# Tuning a nanobody against a Vibrio MmcQ/YjbR protein

The starting design is a nanobody that sits against a mostly helical face of its target, an MmcQ/YjbR family DNA-binding protein from Vibrio. Structures and outcomes alike are computed, not measured: each effect reflects how a predicted interface is rated.

Target sequence: MNRFCLRIVVQLKSLVSLLLSYKGSTEEFPFGPETQVFKVKGKMFALIGRREGKDFINLKADPEDVPFLIEQFESISGGYHMNKRHWVTVTLDHSENEIVLEDLIAKSYQLVVSKLTKAQKLALSI

Starting nanobody: EVQLVESGGGLVQPGGSLTLSCAASGFTVSNYKMAWYRQAPGKKRELVAGIIDETRRVYMDSVKGRFTISRDNAKNSVYLQMNSLRAEDTAVYYCARIAYDRGSSKFDFHWGQGTLVTVSS

Here is the predicted structure of the unmutated complex.
Amino acid sequence: MNRFCLRIVVQLKSLVSLLLSYKGSTEEFPFGPETQVFKVKGKMFALIGRREGKDFINLKADPEDVPFLIEQFESISGGYHMNKRHWVTVTLDHSENEIVLEDLIAKSYQLVVSKLTKAQKLALSI
Amino acid sequence: EVQLVESGGGLVQPGGSLTLSCAASGFTVSNYKMAWYRQAPGKKRELVAGIIDETRRVYMDSVKGRFTISRDNAKNSVYLQMNSLRAEDTAVYYCARIAYDRGSSKFDFHWGQGTLVTVSS
């Protein structure tokens, strides 16, 4: 494994830890070990996958933010295999995304949680 | 009103150094993520360096070890020290404030007017 591949692997472990730290977060592998899906109360808020030899994460975003994020960050594009109005893809091969990545994850989780039923929100103690 | 005013750009030979400054008004720089972007002719704007919080900084790979982002809270200013400059560093450099407003749950970016850096023999 070369230097870049090793760095990417270390980043993914930290990223997975962060995603699992959200209340009620669970990890699933519905398409095999290379696609990791993170859910809260059965609703996906993050997906880690690989495309063209690079790791990426899909995150739900506010539709008003999506065009702006894509313009401001080279590593951010419309959701890969997702609704491009509501999802973005962050390619994890550039350090530039670190400035907003934690905020984007927090926002994705919040957007998904905001659409849960009152009973589901109560079960999360949120 | 939020304002960001860049200065310090100019013509420099390869291997030279420049310090870019960003004077901010209308907000306190220490309360926000601050960044430098650059845009070369015909190229997409790219993030060069950023301040995440009190301790964390990010840099694009091609500038690591050569550029240093810093801030001076007393002067409400952000700086980019650029060393070992190369021809490919030629661009307009922009100071940016990056905010995530938790009340409205939206990203809000503010830009300066830019300062030109030319690295040429």

Numbering runs sequentially along each chain and follows no antibody scheme. The binder's K33, L47, I52 and I98 gather around target I99. Binder K33 also forms a salt bridge with target D103, as binder R56 does with target E102. The CDR3 loop lays F107 against target L69, V100, D103 and L104, and F109 against target F68 and F73.

Each mutant is compared with the parent sequence, meaning the best design so far.

## 1. Y100E

Binder Y100, in CDR3, rests against target D103 and K107. Does Y100E weaken or strengthen predicted binding?

It weakens it, and the parent sequence stays. The mutant has no reliable pose from which to read contacts. Glutamate might have paired with target K107, but losing the ring and bringing a negative charge near target D103 probably cost more.

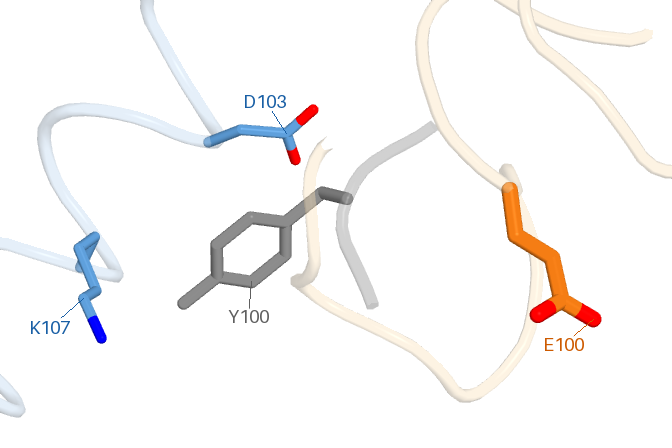
Y100E laid onto the parent's pose, with the old side chain in gray, the new one in orange, and target D103 and K107 in blue. Here and below, any dashes link polar atoms that lie close in one sampled model; the description keeps to bonds found in a majority of the models.

## 2. I52E

In CDR2, binder I52 lies against target E98 and I99. Is the I52E mutant expected to bind more tightly or more loosely than the parent sequence?

More loosely, so isoleucine is retained. The prediction settles on no clear arrangement. A likely explanation is that glutamate takes a hydrophobic partner away from target I99 while repelling target E98.

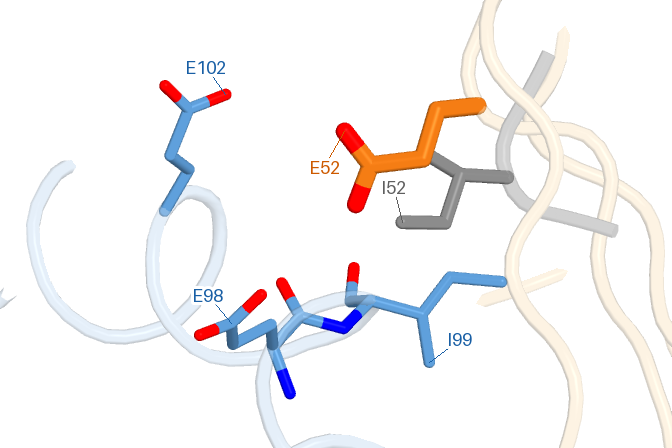
Close-up of I52E with target E98, I99 and E102.

## 3. S105Y

Binder S105, in CDR3, touches target K107 and hydrogen-bonds to it through the backbone. How does S105Y look for binding?

Promising: predicted binding improves, and S105Y enters the parent sequence. Tyrosine keeps the backbone bond and lies across target A106, K107 and Q110. Elsewhere in the loop, binder R102 gains a salt bridge with target D103. The benefit may therefore come from how the loop settles, and need not come from the ring's own contacts.

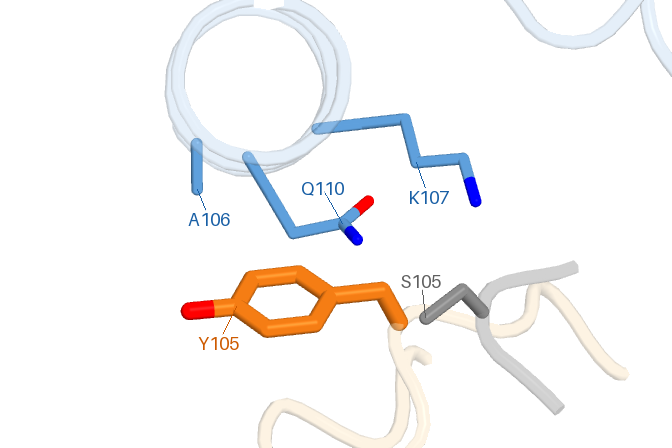
Close-up of S105Y with target A106, K107 and Q110.

## 4. G50M

Binder G50, in CDR2, only grazes target I99. With G50M, would you class predicted binding as increased, decreased or unchanged?

Decreased, and sharply, so glycine stays. The mutant cannot be placed on the target with confidence. Methionine suits a hydrophobic neighbor in principle, but other binder side chains already surround target I99, and there is probably no room for a long addition.

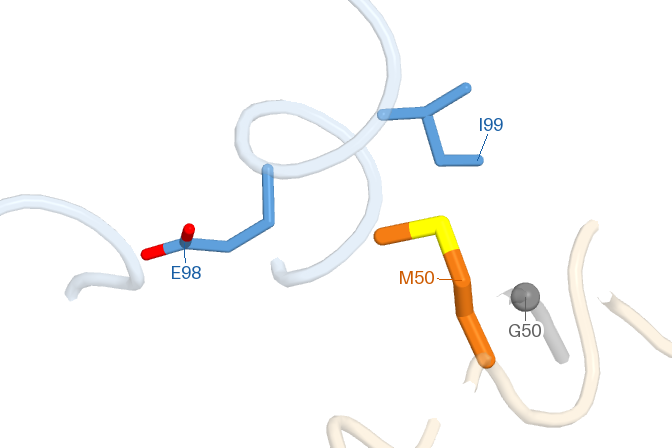
G50M shown beside target E98 and I99.

## 5. Y105F

Binder Y105 contacts target A106, K107 and Q110, with its backbone bonded to K107. Does Y105F, which removes the hydroxyl, strengthen the binder's modelled hold?

No, it stays roughly where it was, and the parent sequence keeps tyrosine. Phenylalanine preserves the backbone bond and the contacts with target K107 and Q110, though not with A106. The hydroxyl appears dispensable.

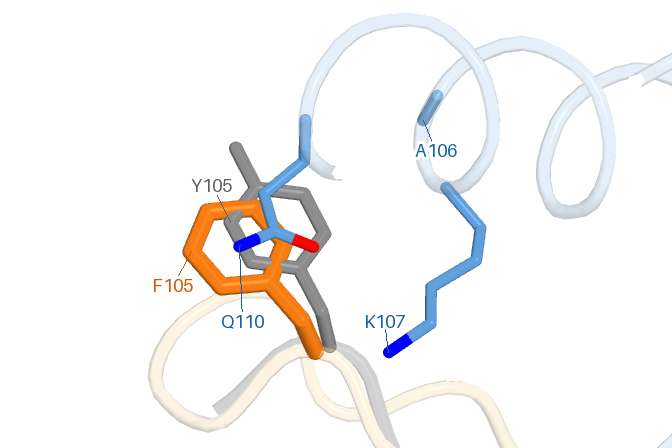
Y105F shown beside target A106, K107 and Q110.

## 6. R56M

Binder R56, in CDR2, forms a salt bridge with target E102. Does R56M weaken or strengthen binding?

It greatly weakens predicted binding, and the replacement is dropped. No dependable pose emerges. Methionine is long and flexible like arginine but uncharged, which suggests that the positive charge is what matters on this acidic stretch of the target.

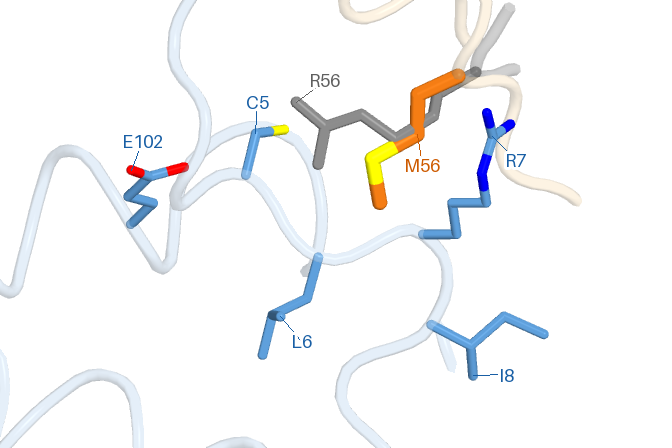
Close-up of R56M with target C5, L6, R7, I8 and E102.

## 7. Y105G

Y105G removes the whole binder side chain that lies across target A106, K107 and Q110. Would you expect this mutant to bind more tightly or more loosely than the parent sequence?

Neither; it is predicted to bind about as well, and tyrosine stays. Glycine retains only the backbone hydrogen bond to target K107, so the ring's packing seems unnecessary. Perhaps glycine and the aromatic residues each allow a loop shape that serine favors less, though the contacts at this position do not explain the tie.

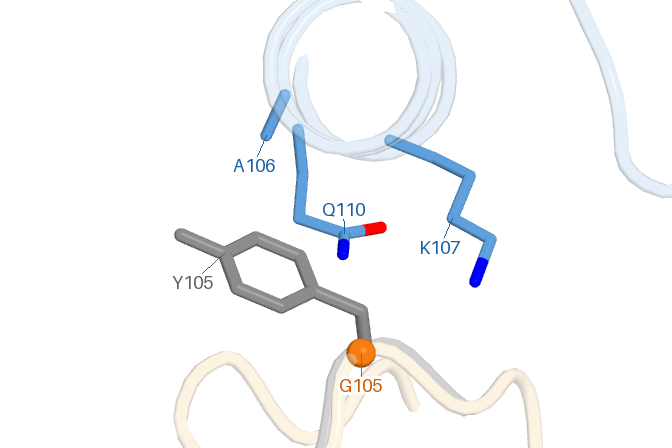
Close-up of Y105G with target A106, K107 and Q110.

## 8. A35G

Binder A35, in CDR1, makes only glancing contact with target I99. How does A35G look for binding?

Unremarkable, with predicted binding essentially unchanged, so alanine is kept. Glycine has no consistent contact with the target. The methyl group apparently adds little to the interface.

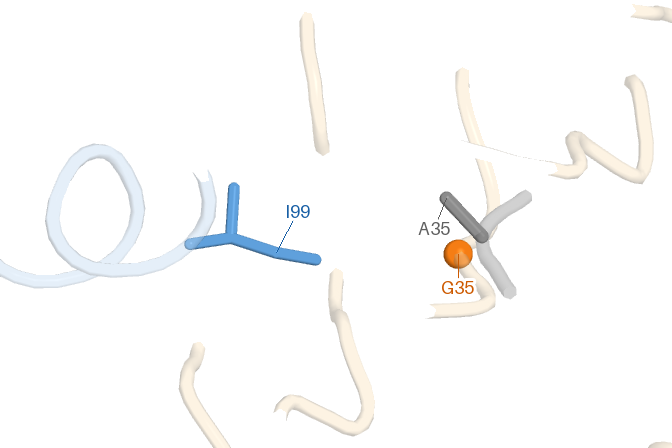
A35G shown beside target I99.

## 9. R102A

In the parent sequence, binder R102 reaches from CDR3 to form a salt bridge with target D103. Does R102A leave computed binding increased, decreased or unchanged?

Decreased, and the replacement is not carried forward. Alanine makes no lasting contact with the target. It is presumably too short to reach target D103, and it has no polar side-chain group to offer the carboxylate.

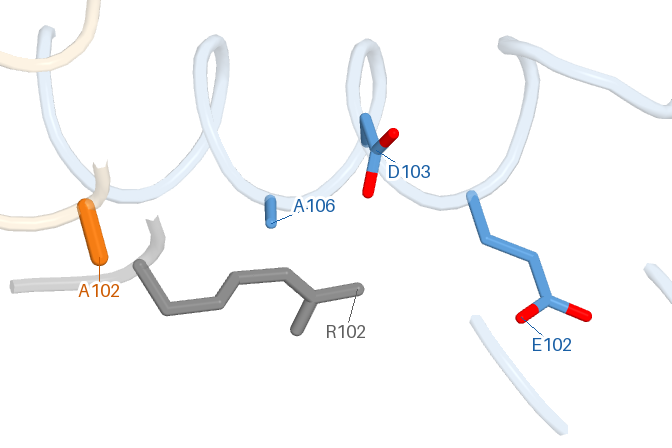
Close-up of R102A with target E102, D103 and A106.

## 10. I98T

Binder I98, near the start of CDR3, presses against target I99. Does I98T strengthen the binder's hold?

No, predicted binding gets weaker, so isoleucine remains. Threonine still touches target I99, but the pose shifts: binder K44 comes against target E74, and binder F107 loses contact with target D103. The smaller, more polar side chain probably seats the nanobody less well, even though its own contact survives.

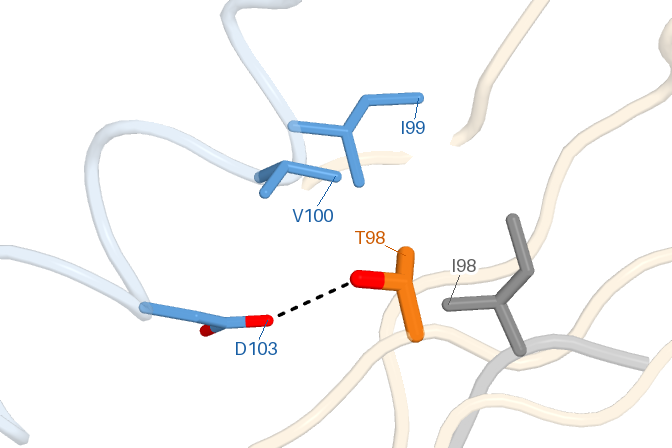
I98T shown beside target I99, V100 and D103.

## 11. Y100F

In the current parent sequence, binder Y100 leans on target D103. Does Y100F weaken or strengthen predicted binding?

It strengthens it, and Y100F joins S105Y in the parent sequence. Phenylalanine contacts both target D103 and K107. Without a hydroxyl to accommodate, the ring may fit better against the nonpolar parts of these side chains. A preference for a nonpolar ring would also account for the loss with glutamate.

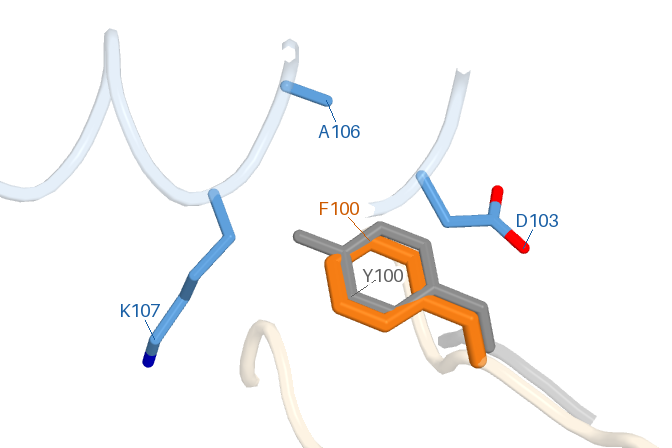
Close-up of Y100F with target D103, A106 and K107.

## 12. Y105Q

Binder Y105 still spans target A106, K107 and Q110 and bonds to K107 through its backbone. Is the Y105Q mutant predicted to bind more tightly or more loosely than the parent sequence?

Far more loosely, so tyrosine stays. Glutamine keeps the backbone bond and adds a side-chain hydrogen bond to target K107, but binder R102 loses its salt bridge with target D103.

Lost packing is an unlikely explanation, since glycine is tolerated. The bridge is also absent with serine here, so these polar, nonaromatic side chains may steer the loop into a less useful arrangement. The size of the drop remains unexplained.

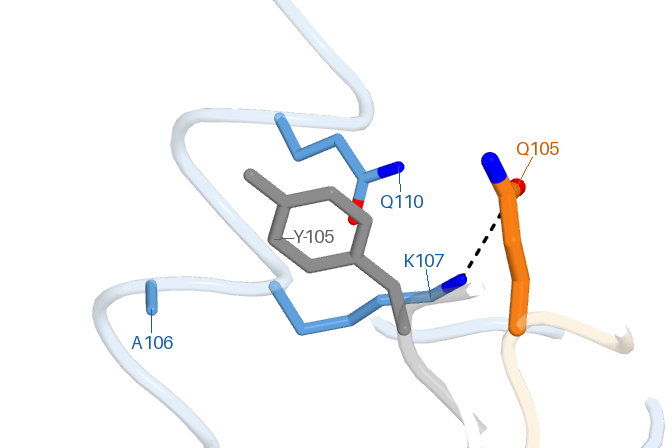
Y105Q shown beside target A106, K107 and Q110.

## 13. R102Y

Binder R102 pairs its charge with target D103 and now also touches target A106. How does R102Y look for binding?

Promising: modelled binding improves, and R102Y is added to the parent sequence. Tyrosine hydrogen-bonds to target D103 and rests against both D103 and A106. Taken with the alanine mutant, this suggests that the position needs reach and a polar partner for the aspartate, but not necessarily a charge. The rigid ring may also give a closer fit.

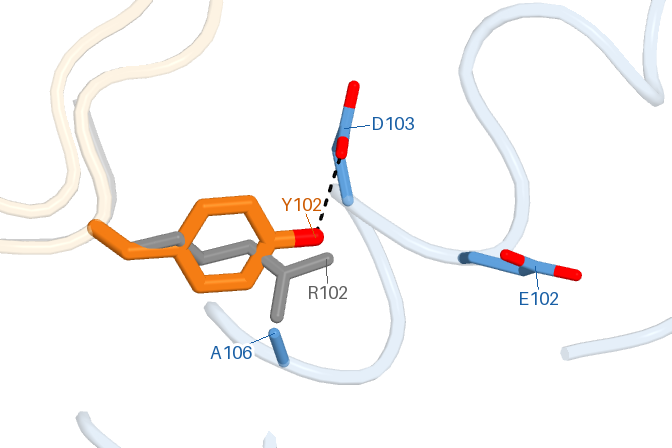
Close-up of R102Y with target E102, D103 and A106.

## 14. Y59Q

Binder Y59, in CDR2, hydrogen-bonds to target S95 through its backbone. Would you class predicted binding after Y59Q as increased, decreased or unchanged?

Unchanged, so the parent sequence stands. Glutamine keeps the backbone bond, which probably explains the tolerance. Binder L47 and V58 gain contact with target I99, while binder Y37 loses a hydrogen bond to the backbone of target Q72, with no evident net effect.

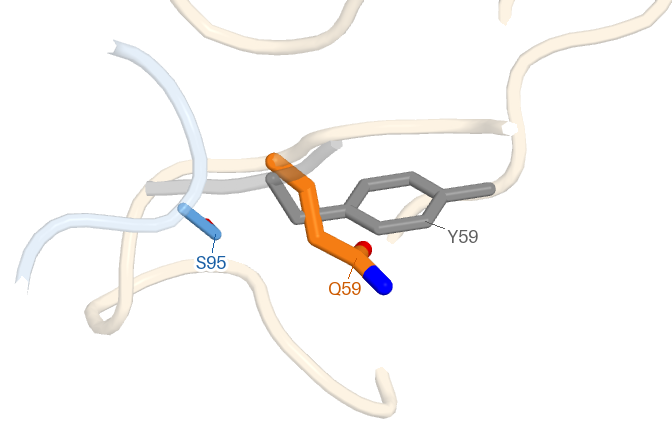
Y59Q shown beside target S95.

## 15. V58Y

Binder V58, in CDR2, sits against target S95 and E96. Does V58Y strengthen the binder's hold on the target?

No, predicted binding stays about level, and valine is retained. Tyrosine keeps those contacts and also reaches target I99. There seems to be room for a larger side chain, but the added contact brings no clear benefit.

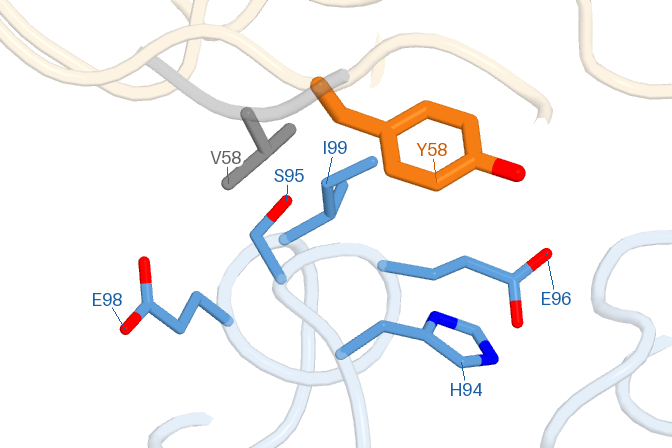
Close-up of V58Y with target H94, S95, E96, E98 and I99.

## 16. Y59W

Binder Y59 meets target S95 through a backbone hydrogen bond. Does Y59W, with its larger ring system, weaken or strengthen binding?

Neither; predicted binding is steady, and tyrosine stays. Tryptophan makes the same bond as tyrosine and glutamine do, so this position appears to contribute through its main chain.

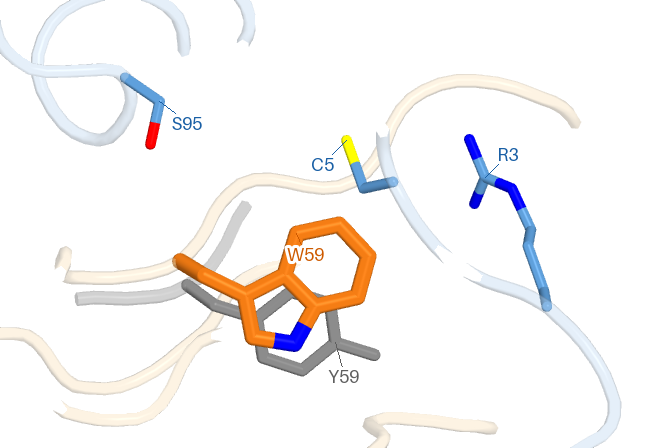
Y59W shown beside target R3, C5 and S95.

## The final design and what this target wants

The best design overall is Y100F/R102Y/S105Y, with all its replacements in CDR3. Its interface is modelled with confidence, and it is predicted to bind far better than the starting nanobody.

Final nanobody: EVQLVESGGGLVQPGGSLTLSCAASGFTVSNYKMAWYRQAPGKKRELVAGIIDETRRVYMDSVKGRFTISRDNAKNSVYLQMNSLRAEDTAVYYCARIAFDYGSYKFDFHWGQGTLVTVSS

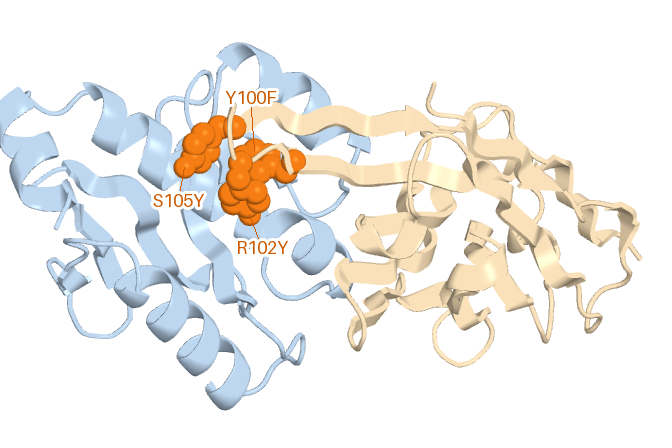
The whole final complex, with the target in pale blue, the binder in pale orange, and the Y100F/R102Y/S105Y side chains as orange spheres.

The predictions favor hydrophobic cover for target I99, supplied by binder I52 and I98, with glycine left at binder position 50. They also favor a positive charge at binder position 56, opposite target E102. Binder K33, F107 and F109 keep their contacts in the final design, although no mutant tests them.

Along target D103, A106 and K107, the preferred binder residues are a nonpolar ring at position 100 and a ring that can hydrogen-bond at position 102. Binder position 105 bonds through its backbone and does about equally well with tyrosine, phenylalanine or glycine. Binder positions 35, 58 and 59 tolerate the replacements tried without gaining from them.

On the binder, the predictions argue against glutamate at 52 or 100 beside the target's acidic residues, bulk at 50, loss of the charge at 56, a smaller polar residue at 98, truncation at 102, and serine or especially glutamine at 105.